Reading a minibinder's interface with a Citricoccus redoxin

The surface covered here belongs to a redoxin domain-containing protein from Citricoccus. It combines loops bearing aromatic and charged side chains with a neighbouring helical stretch, and an 81-residue minibinder initially lies against it through its third and fourth helices. Every structure and effect described is a model's prediction, untested by experiment.

Target sequence: MTEVPAPTEPRLRDQFGQPWAWPPVVAPEGAAAEAEAGSLNGVWLVFLPGAFTPVCTVELRWIDQLAQLCFPERIGVRVIAPDAAPVLRAVADEHQITTPLLSDFWPHGAAAQRLGCFDSETGRPCRTSVLITTDGVEMARVVGEPSRPRTVEQHVDAMVSAKRPDVG

Starting binder: SLEEVKEKIREFLKGEPPRRKTADDVIEELLEVAAEPDDPFFEVQRDSLFRLMARKGNPEKALELAEELIEVVKEIAKEEQ

Folding the sequences together gives this model.
């Protein structure tokens, strides 16, 4: 008898241990993102190879700024990292982050794998951001380099281009 | 395989201490997990903890978070039943 394994379902938990559904567009009640009044049109999923690494530290400093800039477009921001939720809580406390930090801890890298953002050589997520709709459809992506931080401008430019790709 | 991952988690958890550990005790326990890098899950989580401990400089908080990580690993092993 041969079984085909079911696809691995992400089990995302935010920095406070609360479970989030896949795709993580709608925040659970009482979650850190309750300030997002009304419906979202989509979310940036910002994948980090590791929360306390030097390049990711630079990126974490602007995450809340990105969230503020995306709010008028009704686009939320979620950080996804392989670190366990308690480590992400320590990161959030250190950087005063209010954006949801979601742990892709177990199953290992499940969310990153679903979006093609998992590097099997390193066992870590790629430095990549993916803009998805409420139905999980990819609209844009920002591909970072291992040694260079992504920028807020890259995300804003990608988001604007996705909404008005060719019309001048 | 899933059963191999579960067995590694169970083995990791066998050493659960009855009392608070020192930073050196926690580091030694985590170093024993996945001594060979055949399992990227444990290597990534071990690196995550070492980086946290290096940035904090506060051994009591680092110990507390490491003990929380061990408890999360135990919960994962239980959920896989």
């Amino acid at each position: 008898m041969t079984e085909v394994p079911a696809p691995t379902e992400p089990r995302l938990r935010d920095q406070f241990g609360q479970p989030w559904a896949w795709p993580p567009v709608v925040a659970p009640e009482g979650a850190a993102a309750e300030a997002e009044a009304g419906s979202l049109n989509g979310v940036w999923l910002v994948f980090l190879p590791g929360a306390f690494t030097p390049v990711c530290t630079v990126e974490l400093r602007w995450i809340d700024q990105l969230a503020q800039l995306c709010f008028p477009e009704r686009i939320g921001v979620r950080v996804i990292a392989p670190d366990a939720a308690p480590v992400l809580r320590a990161v959030a406390d250190e950087h005063q982050i209010t954006t949801p930090l979601l742990s892709d801890f177990w199953p290992h890298g499940a969310a990153a794998q679903r979006l093609g953002c998992f590097d099997s050589e390193t066992g870590r997520p790629c430095r990549t951001s993916v803009l998805i709709t409420t139905d999980g459809v990819e609209m844009a992506r920002v591909v970072g380099e291992p040694s260079r931080p992504r920028t807020v401008e890259q995300h804003v430019d990608a988001m604007v281009s996705a909404k008005r790709p060719d019309v001048g | 395989s899933l059963e191999e991952v579960k067995e590694k988690i169970r083995e990791f958890l066998k050493g659960e201490p009855p009392r608070r550990k020192t930073a050196d005790d926690v580091i030694e326990e985590l170093l024993e997990v996945a001594a060979e890098p055949d399992d990227p899950f444990f290597e990534v989580q071990r690196d995550s903890l070492f980086r946290l401990m290096a940035r904090k400089g506060n051994p009591e908080k680092a110990l507390e978070l490491a003990e929380e990580l061990i408890e999360v690993v135990k919960e994962i092993a239980k959920e896989e039943q």

All replacements are in the binder. Each design is made from, and compared with, the reference, meaning the best design so far.

Q: Val44, in helix 3, packs against the target's Pro82, His108 and Arg124, while Glu80, in helix 4, grazes its Trp106. What does Val44Ile/Glu80Val do?

A: The predicted effect is negative, and no reliable pose emerges. Isoleucine may be too bulky for valine's niche, but the two replacements cannot be judged separately.

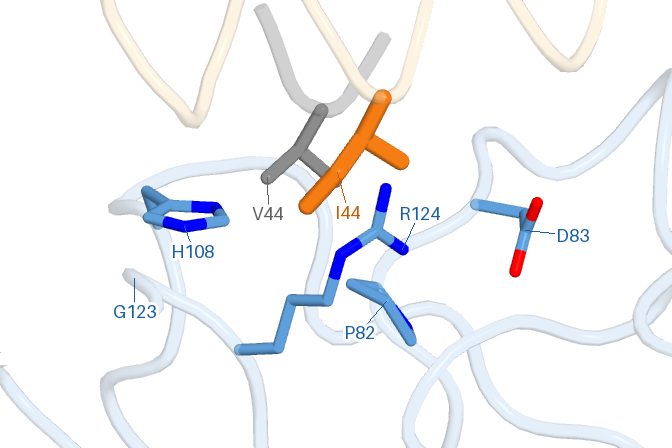
Val44Ile beside the target's Pro82, His108 and Arg124, with the old side chain gray, the new one orange and target residues blue. Dashes in these pictures mark polar contacts in a single prediction; a bond that most other predictions lack is treated as absent in the text.

Q: Ser48, in helix 3, hydrogen-bonds to the target's Asp83, and Glu68, in helix 4, rests on its Pro86. How does Ser48Ala/Glu68Lys fare?

A: This design is predicted to bind more weakly. Ala48 only brushes Asp83, and Lys68 makes no lasting contact. Alanine lacks the hydroxyl that bonded to the carboxylate, a plausible cost, though the lost packing at 68 may also count.

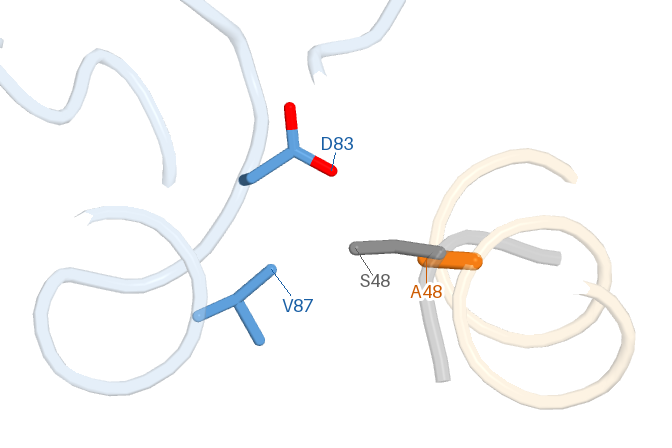
Ser48Ala with the target's Asp83 and Val87.

Q: Gln45, in helix 3, hydrogen-bonds to the backbone of the target's Pro82 and packs on its Phe105. Leu65, in helix 4, lies against its Pro86. What follows from Gln45Glu/Leu65Tyr?

A: Predicted binding is weaker, and the binder's placement becomes uncertain. Glutamate cannot donate a hydrogen bond to a backbone carbonyl as glutamine can, and tyrosine needs more room than leucine. Either could be responsible.

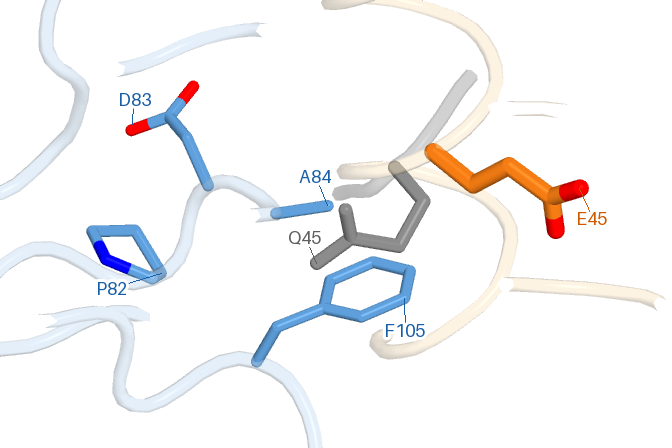
Gln45Glu among the target's Pro82, Asp83, Ala84 and Phe105.

Q: In helix 3, Asp47 forms a salt bridge with the target's Arg124, and Arg51 packs on its Phe52 and Thr53. What about Asp47Glu/Arg51Leu?

A: The predicted effect is strongly negative, with no dependable pose. Glutamate keeps the charge but may overreach the salt bridge, while leucine lacks arginine's length and flat, charged tip.

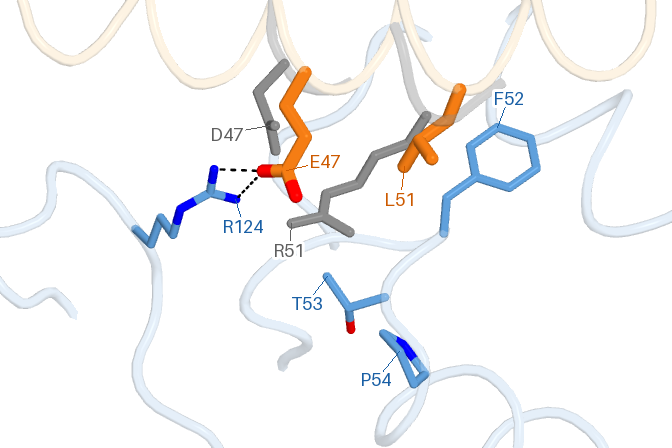
Arg51Leu and Asp47Glu near the target's Phe52, Thr53 and Arg124.

Q: Phe41, in helix 3, nestles against the target's Phe105, Trp106 and His108. Val73, in helix 4, just reaches that same Phe105. How does Phe41Leu/Val73Ile compare?

A: It is predicted to bind more weakly and cannot be placed with confidence. Leucine is hydrophobic but offers this aromatic cluster no ring, which may matter more than the change at the marginal position 73.

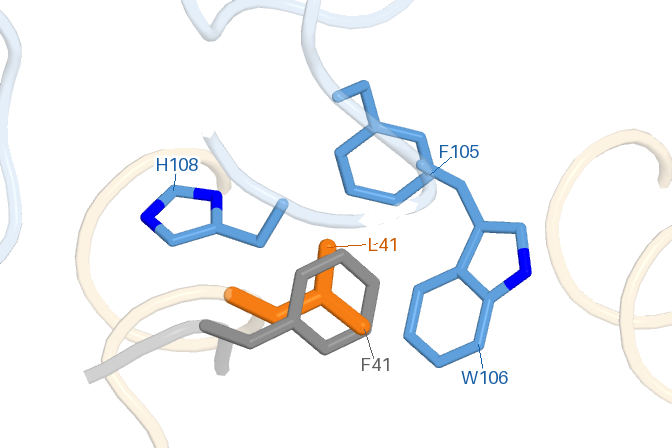
Phe41Leu facing the target's Phe105, Trp106 and His108.

Q: With Phe41 on that cluster and Glu68 on the target's Pro86, what does Phe41His/Glu68Pro bring?

A: A large negative effect is predicted, and the pose is unresolved. Histidine's ring is smaller and more polar than phenylalanine's, and proline could disrupt helix 4, so the loss may have more than one source.

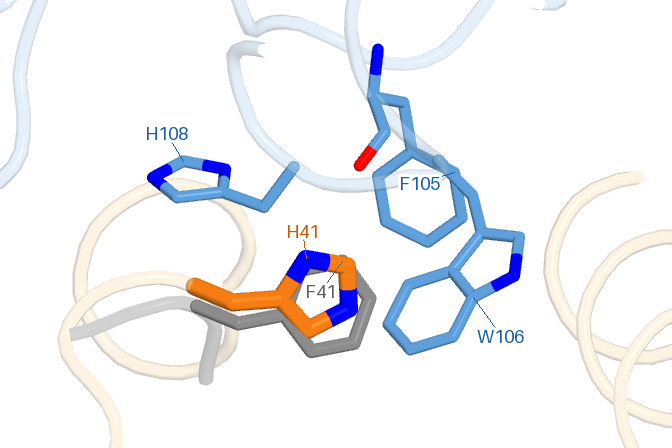
Phe41His beside the target's Phe105, Trp106 and His108.

Q: The binder's Leu52, in helix 3, packs against the target's Phe52. What happens with Leu52Arg alone?

A: The design is predicted to bind far more weakly, with no trustworthy pose. This replacement accounts for the loss by itself, probably because a long, charged side chain suits a hydrophobic packing site poorly.

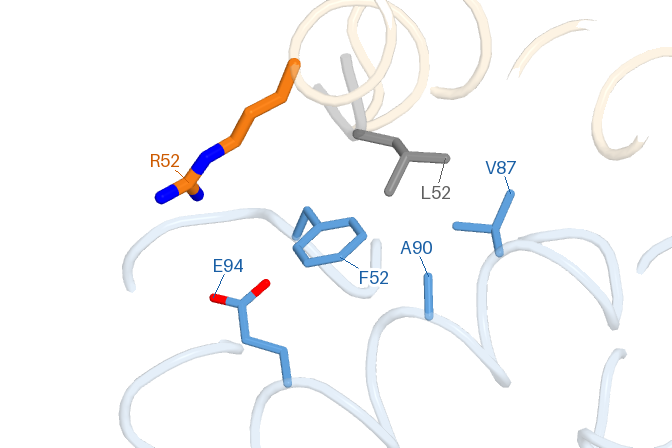
Leu52Arg, overlaid on the earlier design's pose, with the target's Phe52, Val87, Ala90 and Glu94.

Q: Phe41 meets the target's aromatic cluster, and Arg51 its Phe52 and Thr53. What is the result of Phe41Glu/Arg51Lys?

A: The predicted effect is sharply negative, and no convincing complex forms. Glutamate would put a charge among the rings, while lysine keeps arginine's charge without its flat tip. Leucine, histidine and glutamate at 41 all accompany losses, suggesting a preference for phenylalanine, although none appears alone.

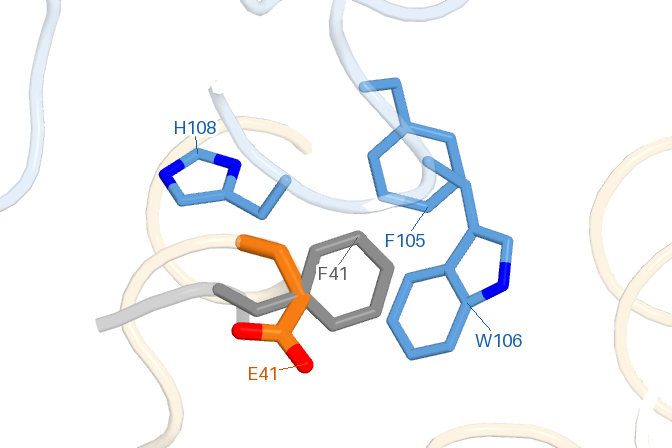
Phe41Glu with the target's Phe105, Trp106 and His108.

Q: In helix 4, Leu69 packs on the target's Phe105, and Glu80 skims its Trp106. Where does Leu69Thr/Glu80Asp land?

A: Predicted binding is essentially unchanged, and the starting design remains the reference. Thr69 lightly touches the target's Ala84, Pro86 and Val87, while Asp80 still skims Trp106. Leucine's contact with Phe105 appears dispensable here.

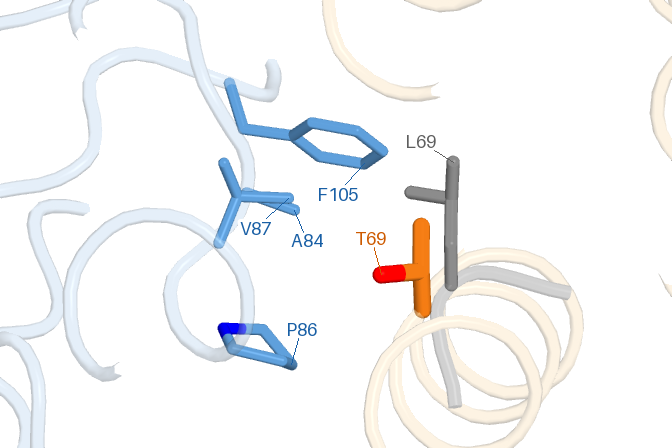
Leu69Thr near the target's Ala84, Pro86, Val87 and Phe105.

Q: Neither Leu30, in helix 2, nor Pro37, in the following loop, has a steady target contact. What does Leu30Ile/Pro37Ala do?

A: The predicted effect is positive, and this design becomes the reference. Neither new residue holds a contact, but the pose shifts. The binder's Val44 trades the target's His108 for Gly123, its Lys61 gains the target's Arg89 and Ala90, and its Ile76 leaves Phe105. Altered internal packing or a freer loop may let the binder settle differently.

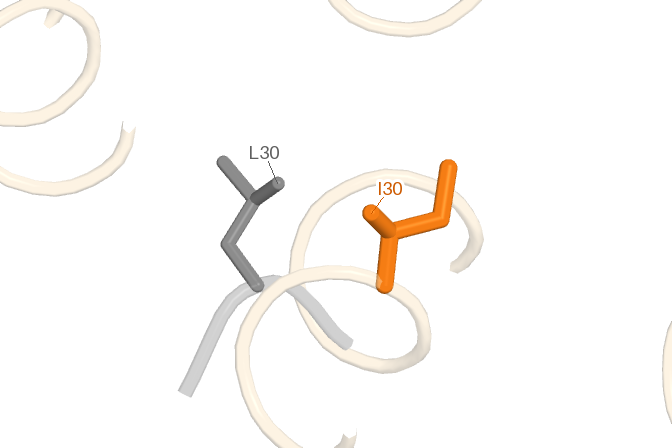
Leu30Ile, with no target residue close enough to show.

Q: Glu64, in helix 4, packs on the target's Pro86 in the new reference. How does Glu64Arg fare?

A: Weaker binding is predicted. Arg64 keeps no steady contact, so the lost packing is a likely cause, and the reversed charge may contribute.

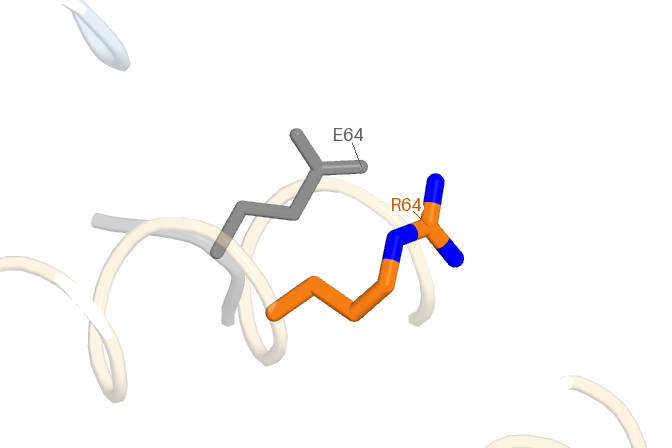
Glu64Arg, with the old binder overlaid on the new pose and no target residue near enough to draw.

Q: Glu29, in helix 2, has no persistent contact with the target. What comes of Glu29Leu?

A: The design is predicted to bind more tightly and takes over as the reference. Leu29 has no persistent contact either, so the contacts do not explain the gain.

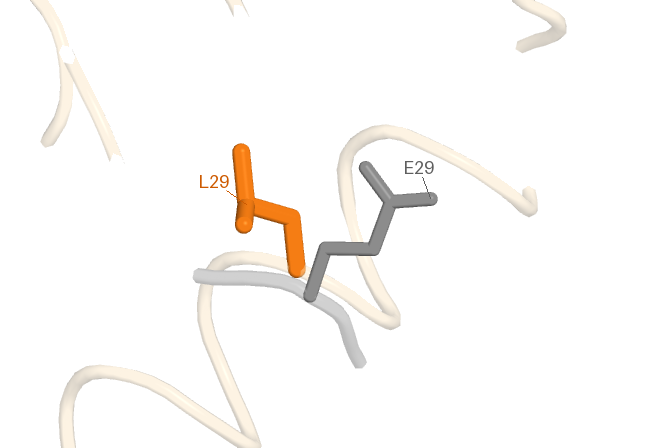
Glu29Leu, with no target residue within drawing range.

Q: Arg51 packs on the target's Phe52 and Thr53, while Leu65 now only grazes its Ala84, Pro86, Val87 and Phe105. What does Arg51Phe/Leu65Val produce?

A: The predicted effect is negative. Phe51 packs on the target's Phe52, Val87 and Val91, and Val65 on its Ala84 and Pro86. The binder's Leu52 and Glu68 also gain packing, but its Arg55 loses Phe52 and cedes the salt bridge with the target's Glu94 to Lys56, while Lys61 leaves Ala90. The added hydrophobic contact seemingly fails to repay this rearrangement.

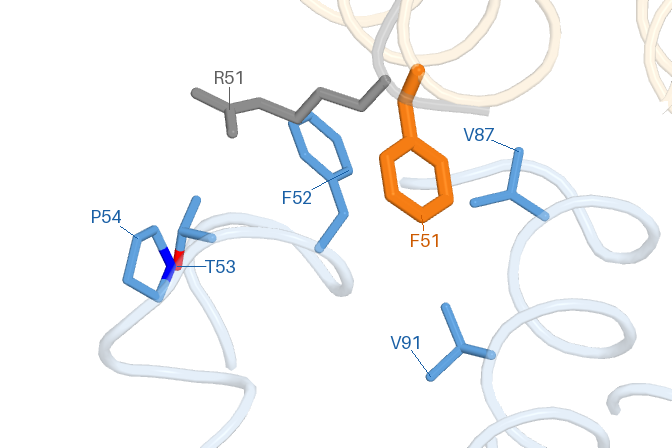
Arg51Phe among the target's Phe52, Thr53, Val87 and Val91.

Q: Thr22, in helix 2, makes no steady contact, and Pro40, in helix 3, brushes the target's His108, Ser120 and Gly123. What is the effect of Thr22Tyr/Pro40Lys?

A: This design is predicted to bind far more tightly and becomes the reference. Tyr22 packs on the target's Pro86, Arg89 and Ala90 and hydrogen-bonds to its Asp93. Lys40 hydrogen-bonds to the backbone of the target's Glu121 and lies along Thr122 and Gly123.

The pose shifts too. The binder's Arg19 forms a salt bridge with Glu94, and its Asp25 and Val26 reach Pro86, while Lys61 leaves that target helix. Both new side chains pair packing with a hydrogen bond and plausibly anchor separate edges of the site, though their shares of the gain are unknown.

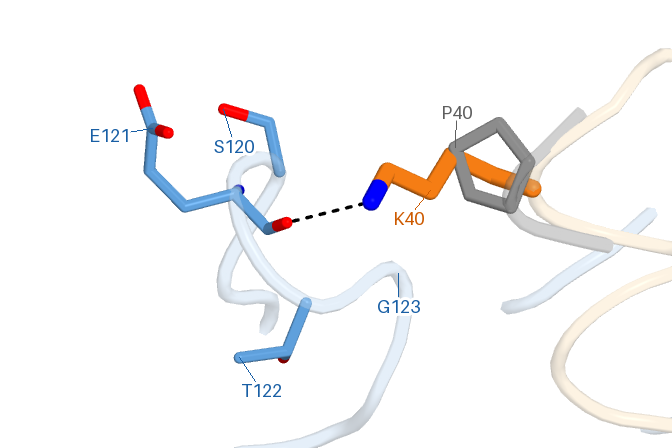
Pro40Lys alongside the target's Ser120, Glu121, Thr122 and Gly123.

Q: Val33, in helix 2, now packs on the target's Phe105 and Trp106. Arg55, in helix 3, packs on its Phe52 and forms a salt bridge with its Glu94. How does Val33Asp/Arg55Asn compare?

A: The predicted effect is about neutral, so the reference stands. Asp33 packs on Trp106 and hydrogen-bonds to it, Asn55 has no steady contact, and the binder's Val44 loses Gly123. The new bond may offset the losses, or Arg55 may matter little in this pose.

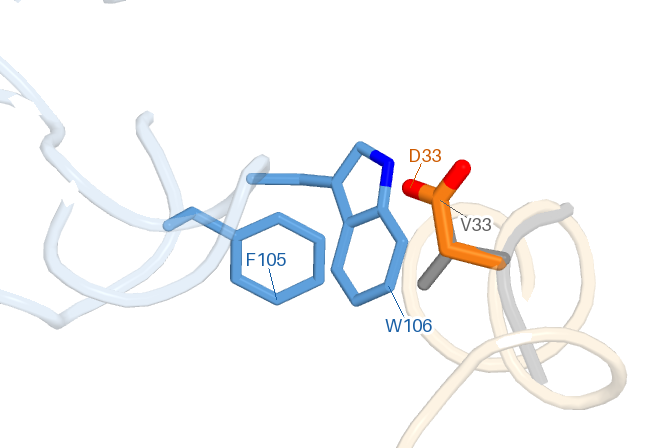
Val33Asp next to the target's Phe105 and Trp106.

The best design overall carries Thr22Tyr/Glu29Leu/Leu30Ile/Pro37Ala/Pro40Lys. It is predicted to bind far more tightly than the start, with a confidently modelled interface built mainly from helices 2 and 3.

Final binder: SLEEVKEKIREFLKGEPPRRKYADDVIELILEVAAEADDKFFEVQRDSLFRLMARKGNPEKALELAEELIEVVKEIAKEEQ

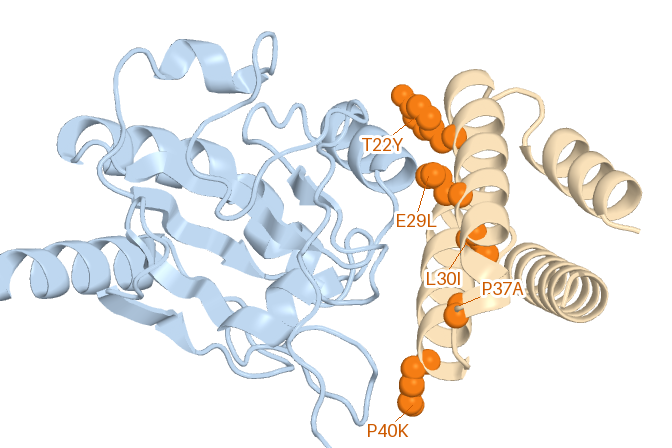
The whole final complex, with the target pale blue, the binder pale orange and side chains that differ from the start as orange spheres.

For this target, the predictions favor hydrophobic cover over its Phe105, Trp106 and His108, centred on the binder's Phe41 and a compact Val44. Leu29, Ile30 and Ala37, which make no steady contact when introduced, also reach this patch in the final pose. Along helix 3, the favored designs keep hydrogen-bond donors in Gln45 and Ser48 for the target's Pro82 backbone and Asp83, a short acidic Asp47 for its Arg124, and Arg51 over its Phe52 and Thr53. At the edges they have Tyr22 against the target's Pro86-to-Asp93 stretch, Arg19 paired with its Glu94, and Lys40 reaching its Glu121 backbone.

Positions 33, 55, 69 and 80 appear to tolerate some change. The predictions disfavor arginine at the binder's positions 52 and 64 and, on the less certain evidence of paired replacements, giving up Phe41, Arg51 or the polar contacts at 45, 47 and 48.